Client: The target is a SnoaL-like domain-containing protein from the PVC group.

Target sequence: MTAQLPSTAAAFLRTVNEHAPAGFITLFTEDAVVDDAGREIRGREAIREWAAHDIFAANVTFEVHNVSGTDGDATITTRVDGTFDRTGLPDPLIMTFRVVGERGKVSGLTCRLPG

Starting nanobody, numbered sequentially: EVQLQASGGGLVQAGGSLRLSCAASGRTISNLNMAWFRQAPGKEREFVTAITGLRGATSYTDSVKGRFTISRDNAKNTVYLEMNSLKPEDTAVYYCATPARIIILNIRDESDYDYWGQGTQVTVSS

The two are predicted to dock like this:
């Protein structure tokens, strides 16, 4: 018996690490919400623009430290690397991502710094 | 949503000092990167200084280093710009801004800043 990542968490991680913005946006429901450290990004088109800037233009990659929860509500703790501006950020940068939704689709994504 | 209100501008003679304030509402600013930009007449808006949210690291454009100091008072939800040894070339409308997010491409690039205060005029006479 091998522990497996919840499927929505796995798809989220894969599309980012494979630098696949088209695949990434298809994970989200039409009215999905991203909460980026208290900033609400609502709807697939707003999320597309957020991800283009904050994830893909920044060449973000994840090195996963922990995944817990269920397929419909999973929390990922991961090292975040990329070409973004590191001024004032911890090294390494560790973030949590809570992925909420139904199998294969994300309705909510919450991004936080630990602590 | 975060709302920003810049104040403290005015007319001052060269060599003088001013302190600008940027009061924030809607969200606490304790973990937000905050910056000052300025725009002189006929010029593009330019980066002046920033203070990071997590570690309070500061960045300054070269022309203001040693003369300007950015600081933050989390209890008052306010960012300050102390300007000393002012020169006529510092004359501009000064804007405070925040990206209100963790990941940004360049802290000095205005395109990373989504929330802006109204400007406050600083005029330095010779």

Consultant: All structures and binding effects discussed here are computed, not measured.

Client: Should R27K with D114S be considered a gain-of-binding mutant?

Consultant: No, predicted binding is neutral, so the starting design remains the incumbent. In CDR1, Arg27 hydrogen-bonds to the backbone of target Ala37, whereas lysine only grazes target Arg39 and Glu40. In CDR3, Ser114 gives up a salt bridge to Arg39. Small contacts gained elsewhere may compensate.

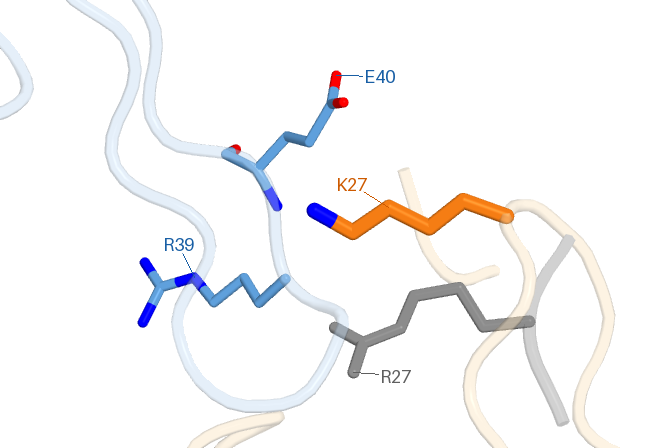
R27K near target Arg39 and Glu40, with the old binder overlaid on the new pose: old side chain gray, new orange, target residues blue. The close-ups each come from a single predicted structure, whose polar contacts are dashed; the discussion ignores those that don't recur across predictions.

Client: Would you label L54I with D112E as gain, loss or neutral?

Consultant: A predicted gain, and it becomes the incumbent. In CDR2, Ile54 keeps leucine's nonpolar contacts with target Pro90 and Leu113. In CDR3, Glu112 retains the hydrogen bond to target His53 and also rests against it, plausibly through its extra reach. Either change could be responsible.

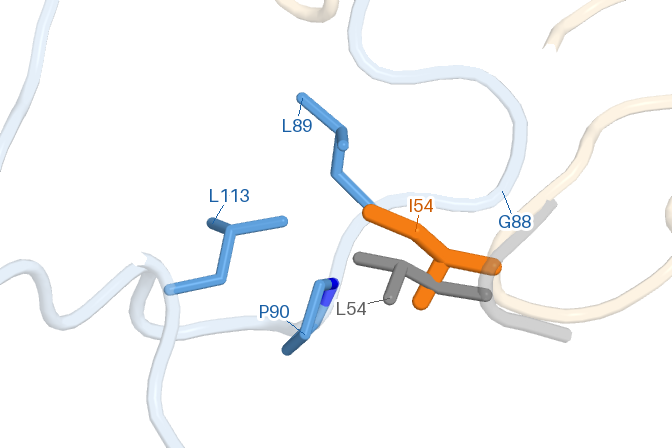
L54I beside target Gly88, Leu89, Pro90 and Leu113.

Client: Does L105E with I107N favour or disfavour binding?

Consultant: It strongly disfavours predicted binding, leaving no reliable pose. In the incumbent's CDR3, Leu105 lies against target His53, Ala57 and Ala58, while Ile107 leans on target Asp85 and bonds to it through its own backbone. Polar replacements probably suit these snug sites poorly, especially a charge facing alanines.

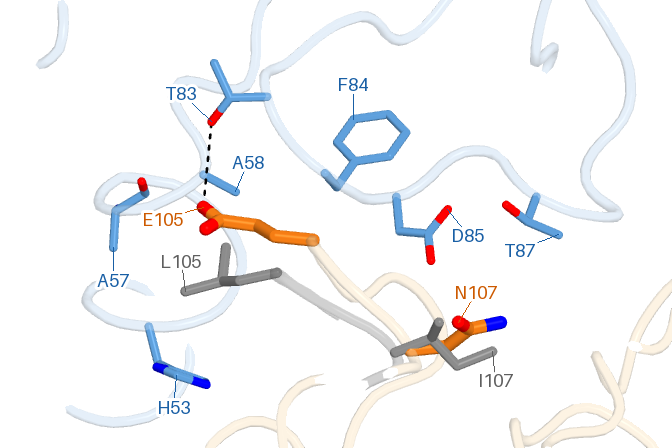
L105E and I107N with target His53, Ala57, Ala58, Phe84, Asp85 and Thr87.

Client: Is I107L with D114N a gain-of-binding mutant?

Consultant: No, it is computed to be neutral, and the incumbent stays. Leu107 preserves the backbone hydrogen bond to target Asp85, while its side chain shifts to target Thr87. Binder residue 114 only brushes target Arg39 before and after, so its charge seems to matter little.

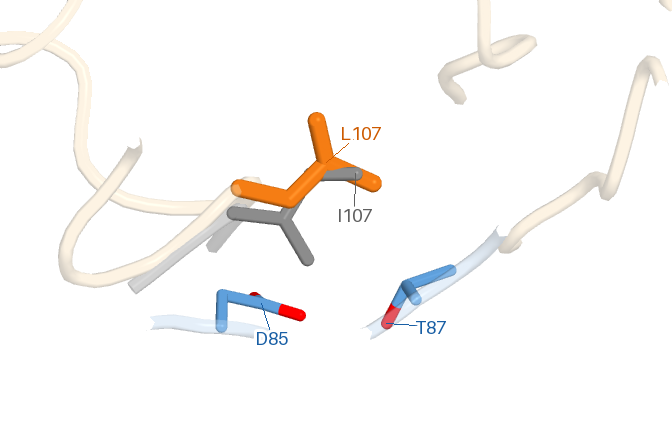
I107L beside target Asp85 and Thr87.

Client: Gain, loss or neutral for A100G, I102A and I104A together?

Consultant: A predicted loss. In CDR3, Ile102 spans target Ala37 and Leu113, but alanine reaches only Leu113, and neighbouring Ile103 loses touch with target Asp54. Ala104 keeps the backbone pairing with target Asp85, and binder residue 100 remains marginal. Lost nonpolar bulk is a plausible cause, though glycine may also loosen the loop.

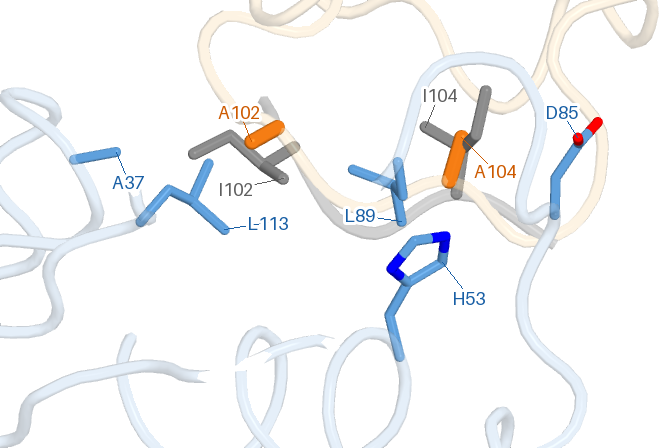
I102A and I104A with target Ala37, His53, Asp85, Leu89 and Leu113.

Client: How does I54S with R101K affect binding?

Consultant: It is predicted to disfavour binding heavily, with no dependable pose. Serine removes the bulk that Ile54 sets against target Pro90 and Leu113. In CDR3, Arg101 rests on target His53 despite the like charge of target Arg39 nearby; lysine keeps the charge but lacks arginine's flat end. The two effects cannot be separated.

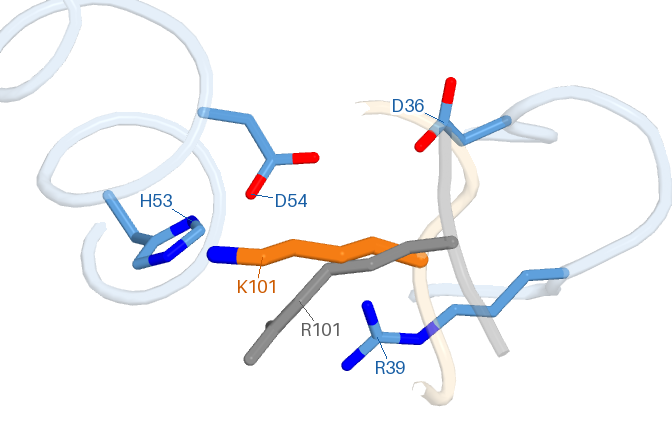
R101K overlaid on the earlier design's pose, near target Asp36, Arg39, His53 and Asp54.

Client: Should R55M, P99E and I107L together count as a gain?

Consultant: Yes, the mutant gains predicted binding and becomes the incumbent. In CDR2, Met55 lies along target Gly88, Leu89 and Pro90 as arginine does, and adds a backbone pairing with Gly88. Leu107 again moves onto target Thr87. Binder residue 99 has no lasting contact either way. The new pairing may help, but no change is isolated.

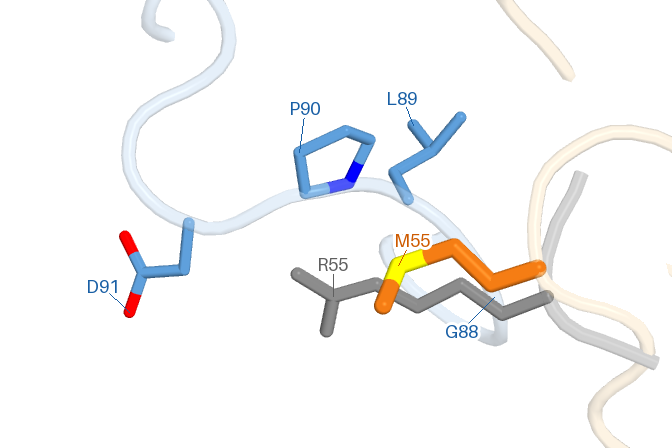
R55M beside target Gly88, Leu89, Pro90 and Asp91.

Client: Which label fits N31D, M55R and R108G combined?

Consultant: Loss, by prediction. Arg55 hydrogen-bonds to the backbone of target Leu89, but gives up methionine's pairing with target Gly88, and binder Ile54 slips off target Pro90. Binder positions 31 and 108 stay clear of the target, though they could act indirectly.

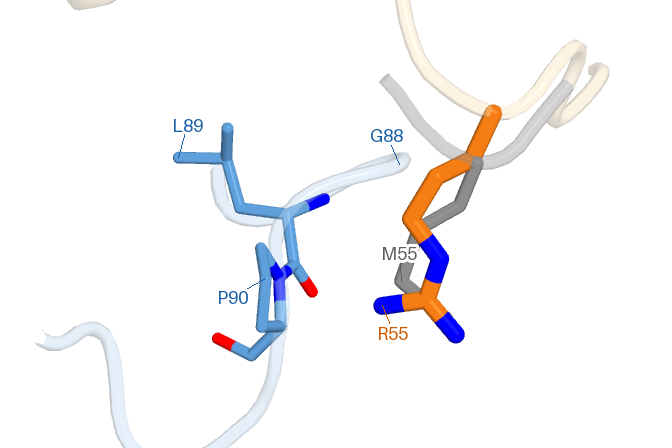
M55R beside target Gly88, Leu89 and Pro90.

Client: Does L32D with M55G favour or disfavour binding?

Consultant: It does neither in the predictions, so the incumbent holds. Gly55 scarcely meets target Gly88, losing methionine's contacts, while binder Ile54 trades target Pro90 for Leu89. Position 32 in CDR1 has no steady contact before or after. Glycine may let the loop resettle; evidently methionine is not indispensable.

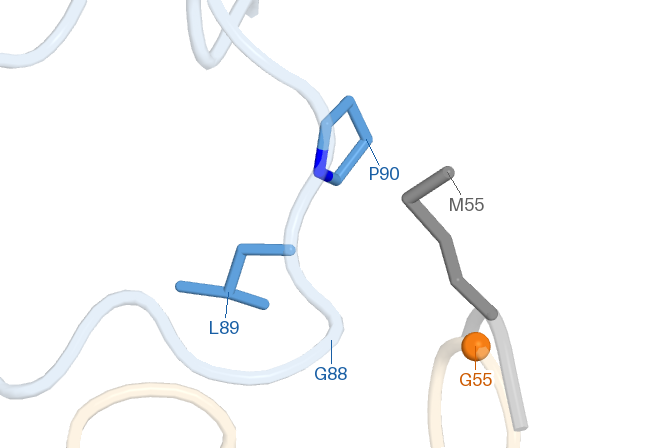
M55G beside target Gly88, Leu89 and Pro90.

Client: Does S30K with N106T gain binding?

Consultant: No, it suffers a large predicted loss. Binder position 30 stays off the target, and position 106 only skims target Asp85 with either side chain. Further away, Met55 loses its pairing with target Gly88 and Ile54 leaves target Pro90, although contacts with target His53 increase. These shifts do not readily explain so large a drop.

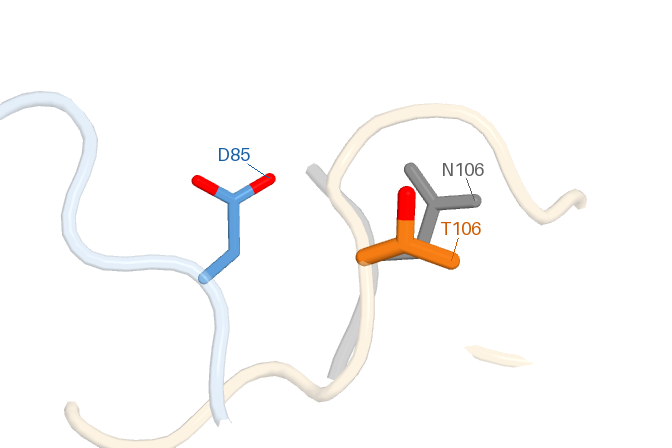
N106T beside target Asp85.

Client: How would you label I54L, I102A and I103L together?

Consultant: A large predicted loss, without a credible pose. In the incumbent, Ile54 meets target Pro90 and Leu113, Ile102 meets target Ala37, Met95 and Leu113, and Ile103 meets target Asp54 and Phe84. Leu54 is accommodated in the starting design, so suspicion falls more on shrinking residue 102 and reshaping 103.

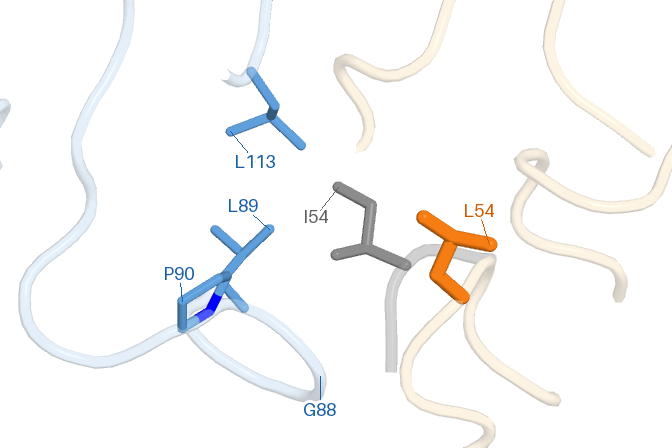
I54L overlaid on the earlier design's pose, near target Gly88, Leu89, Pro90 and Leu113.

Client: What does M55A with N106S do to binding?

Consultant: It disfavours predicted binding. Ala55 touches only target Gly88, without methionine's backbone pairing, and Ser106, like asparagine, hardly reaches target Asp85. Since glycine is tolerated at 55, lost bulk alone is an unconvincing explanation. Asn106 may help shape CDR3.

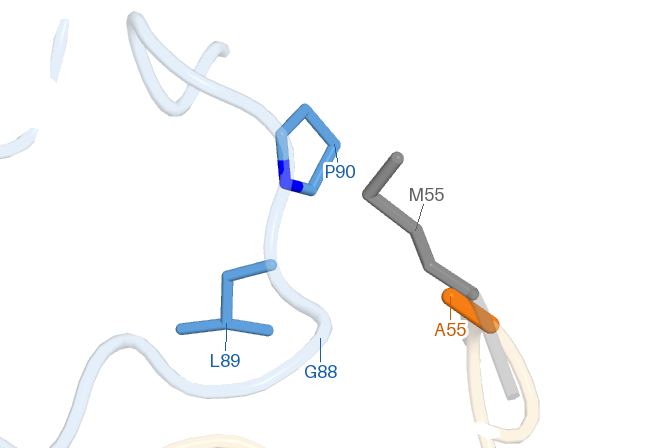
M55A beside target Gly88, Leu89 and Pro90.

Client: Should I102E with L107R be considered a gain?

Consultant: No, predicted binding falls sharply and no trustworthy pose emerges. Glutamate puts a charge where Ile102 meets nonpolar target Ala37, Met95 and Leu113, which is probably costly. Arginine replaces Leu107 against target Thr87, and any attraction to target Asp85 fails to rescue the mutant.

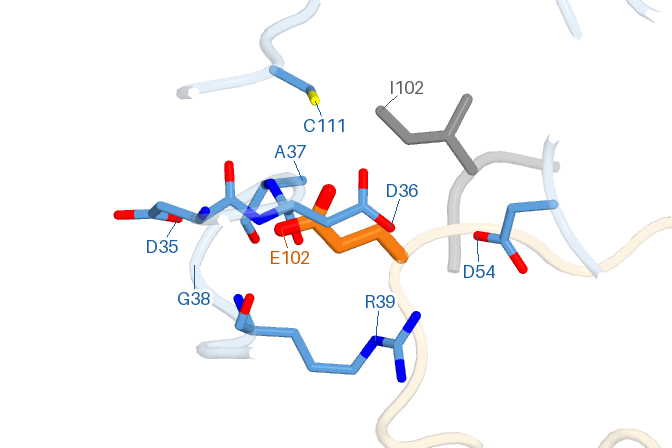
I102E overlaid on the earlier design's pose, near target Asp36, Ala37, Gly38, Arg39 and Asp54.

Client: Gain, loss or neutral for L105H with L107N?

Consultant: A large computed loss, again with no settled pose. The incumbent's Leu105 covers target His53, Ala57 and Ala58, and its Leu107 covers target Thr87. Neither replacement is strongly charged, which suggests that polarity or altered shape is enough to upset this pair.

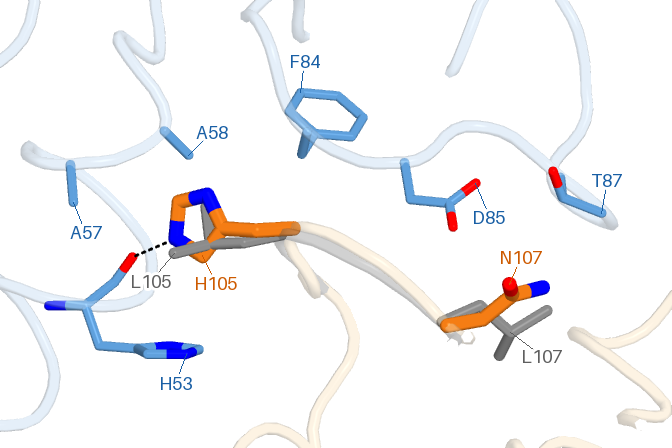
L105H and L107N with target His53, Ala57, Ala58, Phe84, Asp85 and Thr87.

Client: Does M34V with D114N favour or disfavour binding?

Consultant: It favours predicted binding and becomes the incumbent. Position 34 in CDR1 makes no steady target contact, Asn114 loses aspartate's faint touch on target Arg39, and binder Ile102 leaves target Met95. The contacts do not explain the gain. D114N is neutral in an earlier pairing, hinting at an indirect effect of Val34.

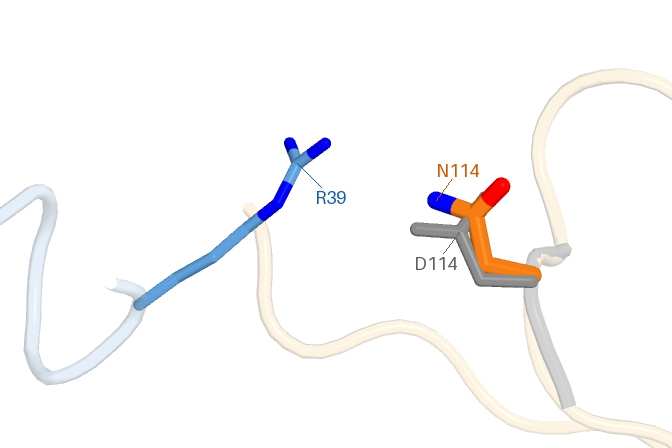
D114N near target Arg39.

Client: Which design is best overall?

Consultant: This incumbent, carrying M34V, L54I, R55M, P99E, I107L, D112E and D114N. It is predicted to bind far better than the start, with a confidently modelled interface.

Final sequence: EVQLQASGGGLVQAGGSLRLSCAASGRTISNLNVAWFRQAPGKEREFVTAITGIMGATSYTDSVKGRFTISRDNAKNTVYLEMNSLKPEDTAVYYCATEARIIILNLRDESEYNYWGQGTQVTVSS

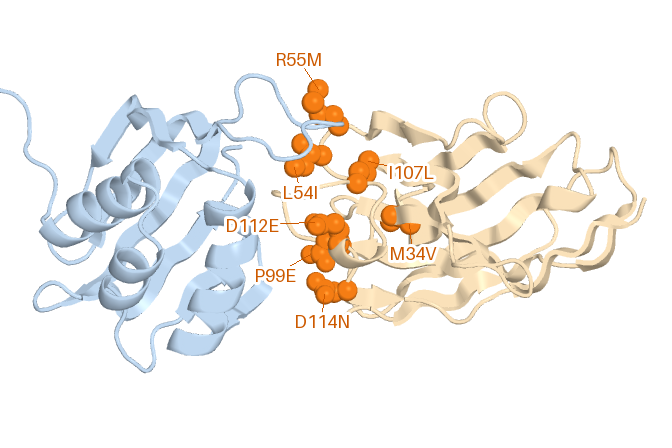
The final complex, with the target pale blue, the binder pale orange and side chains that differ from the start as orange spheres.

Client: What does this target want from a binder?

Consultant: The predictions favour a largely aliphatic CDR3: Ile102 against target Ala37 and Leu113, Ile103 against target Asp54 and Phe84, Leu105 against target His53, Ala57 and Ala58, and leucine or isoleucine at 107. The backbones of binder residues 104 and 107 hydrogen-bond to target Asp85. Among polar side chains, binder Arg101 forms a salt bridge with target Asp54 and joins binder Glu112 in bonding to target His53.

In CDR2, they favour Thr52 against target Thr87 and Gly88, a branched nonpolar residue at 54 against target Pro90 and Leu113, and, less strictly, Met55 along target Gly88 to Pro90. The binder's salt bridge from position 114 appears dispensable.

Bearing in mind that changes come in combinations, the predictions argue against polar or charged residues at binder positions 54, 102, 105 and 107, against shrinking Ile102, and against replacing Asn106, however little it touches the target.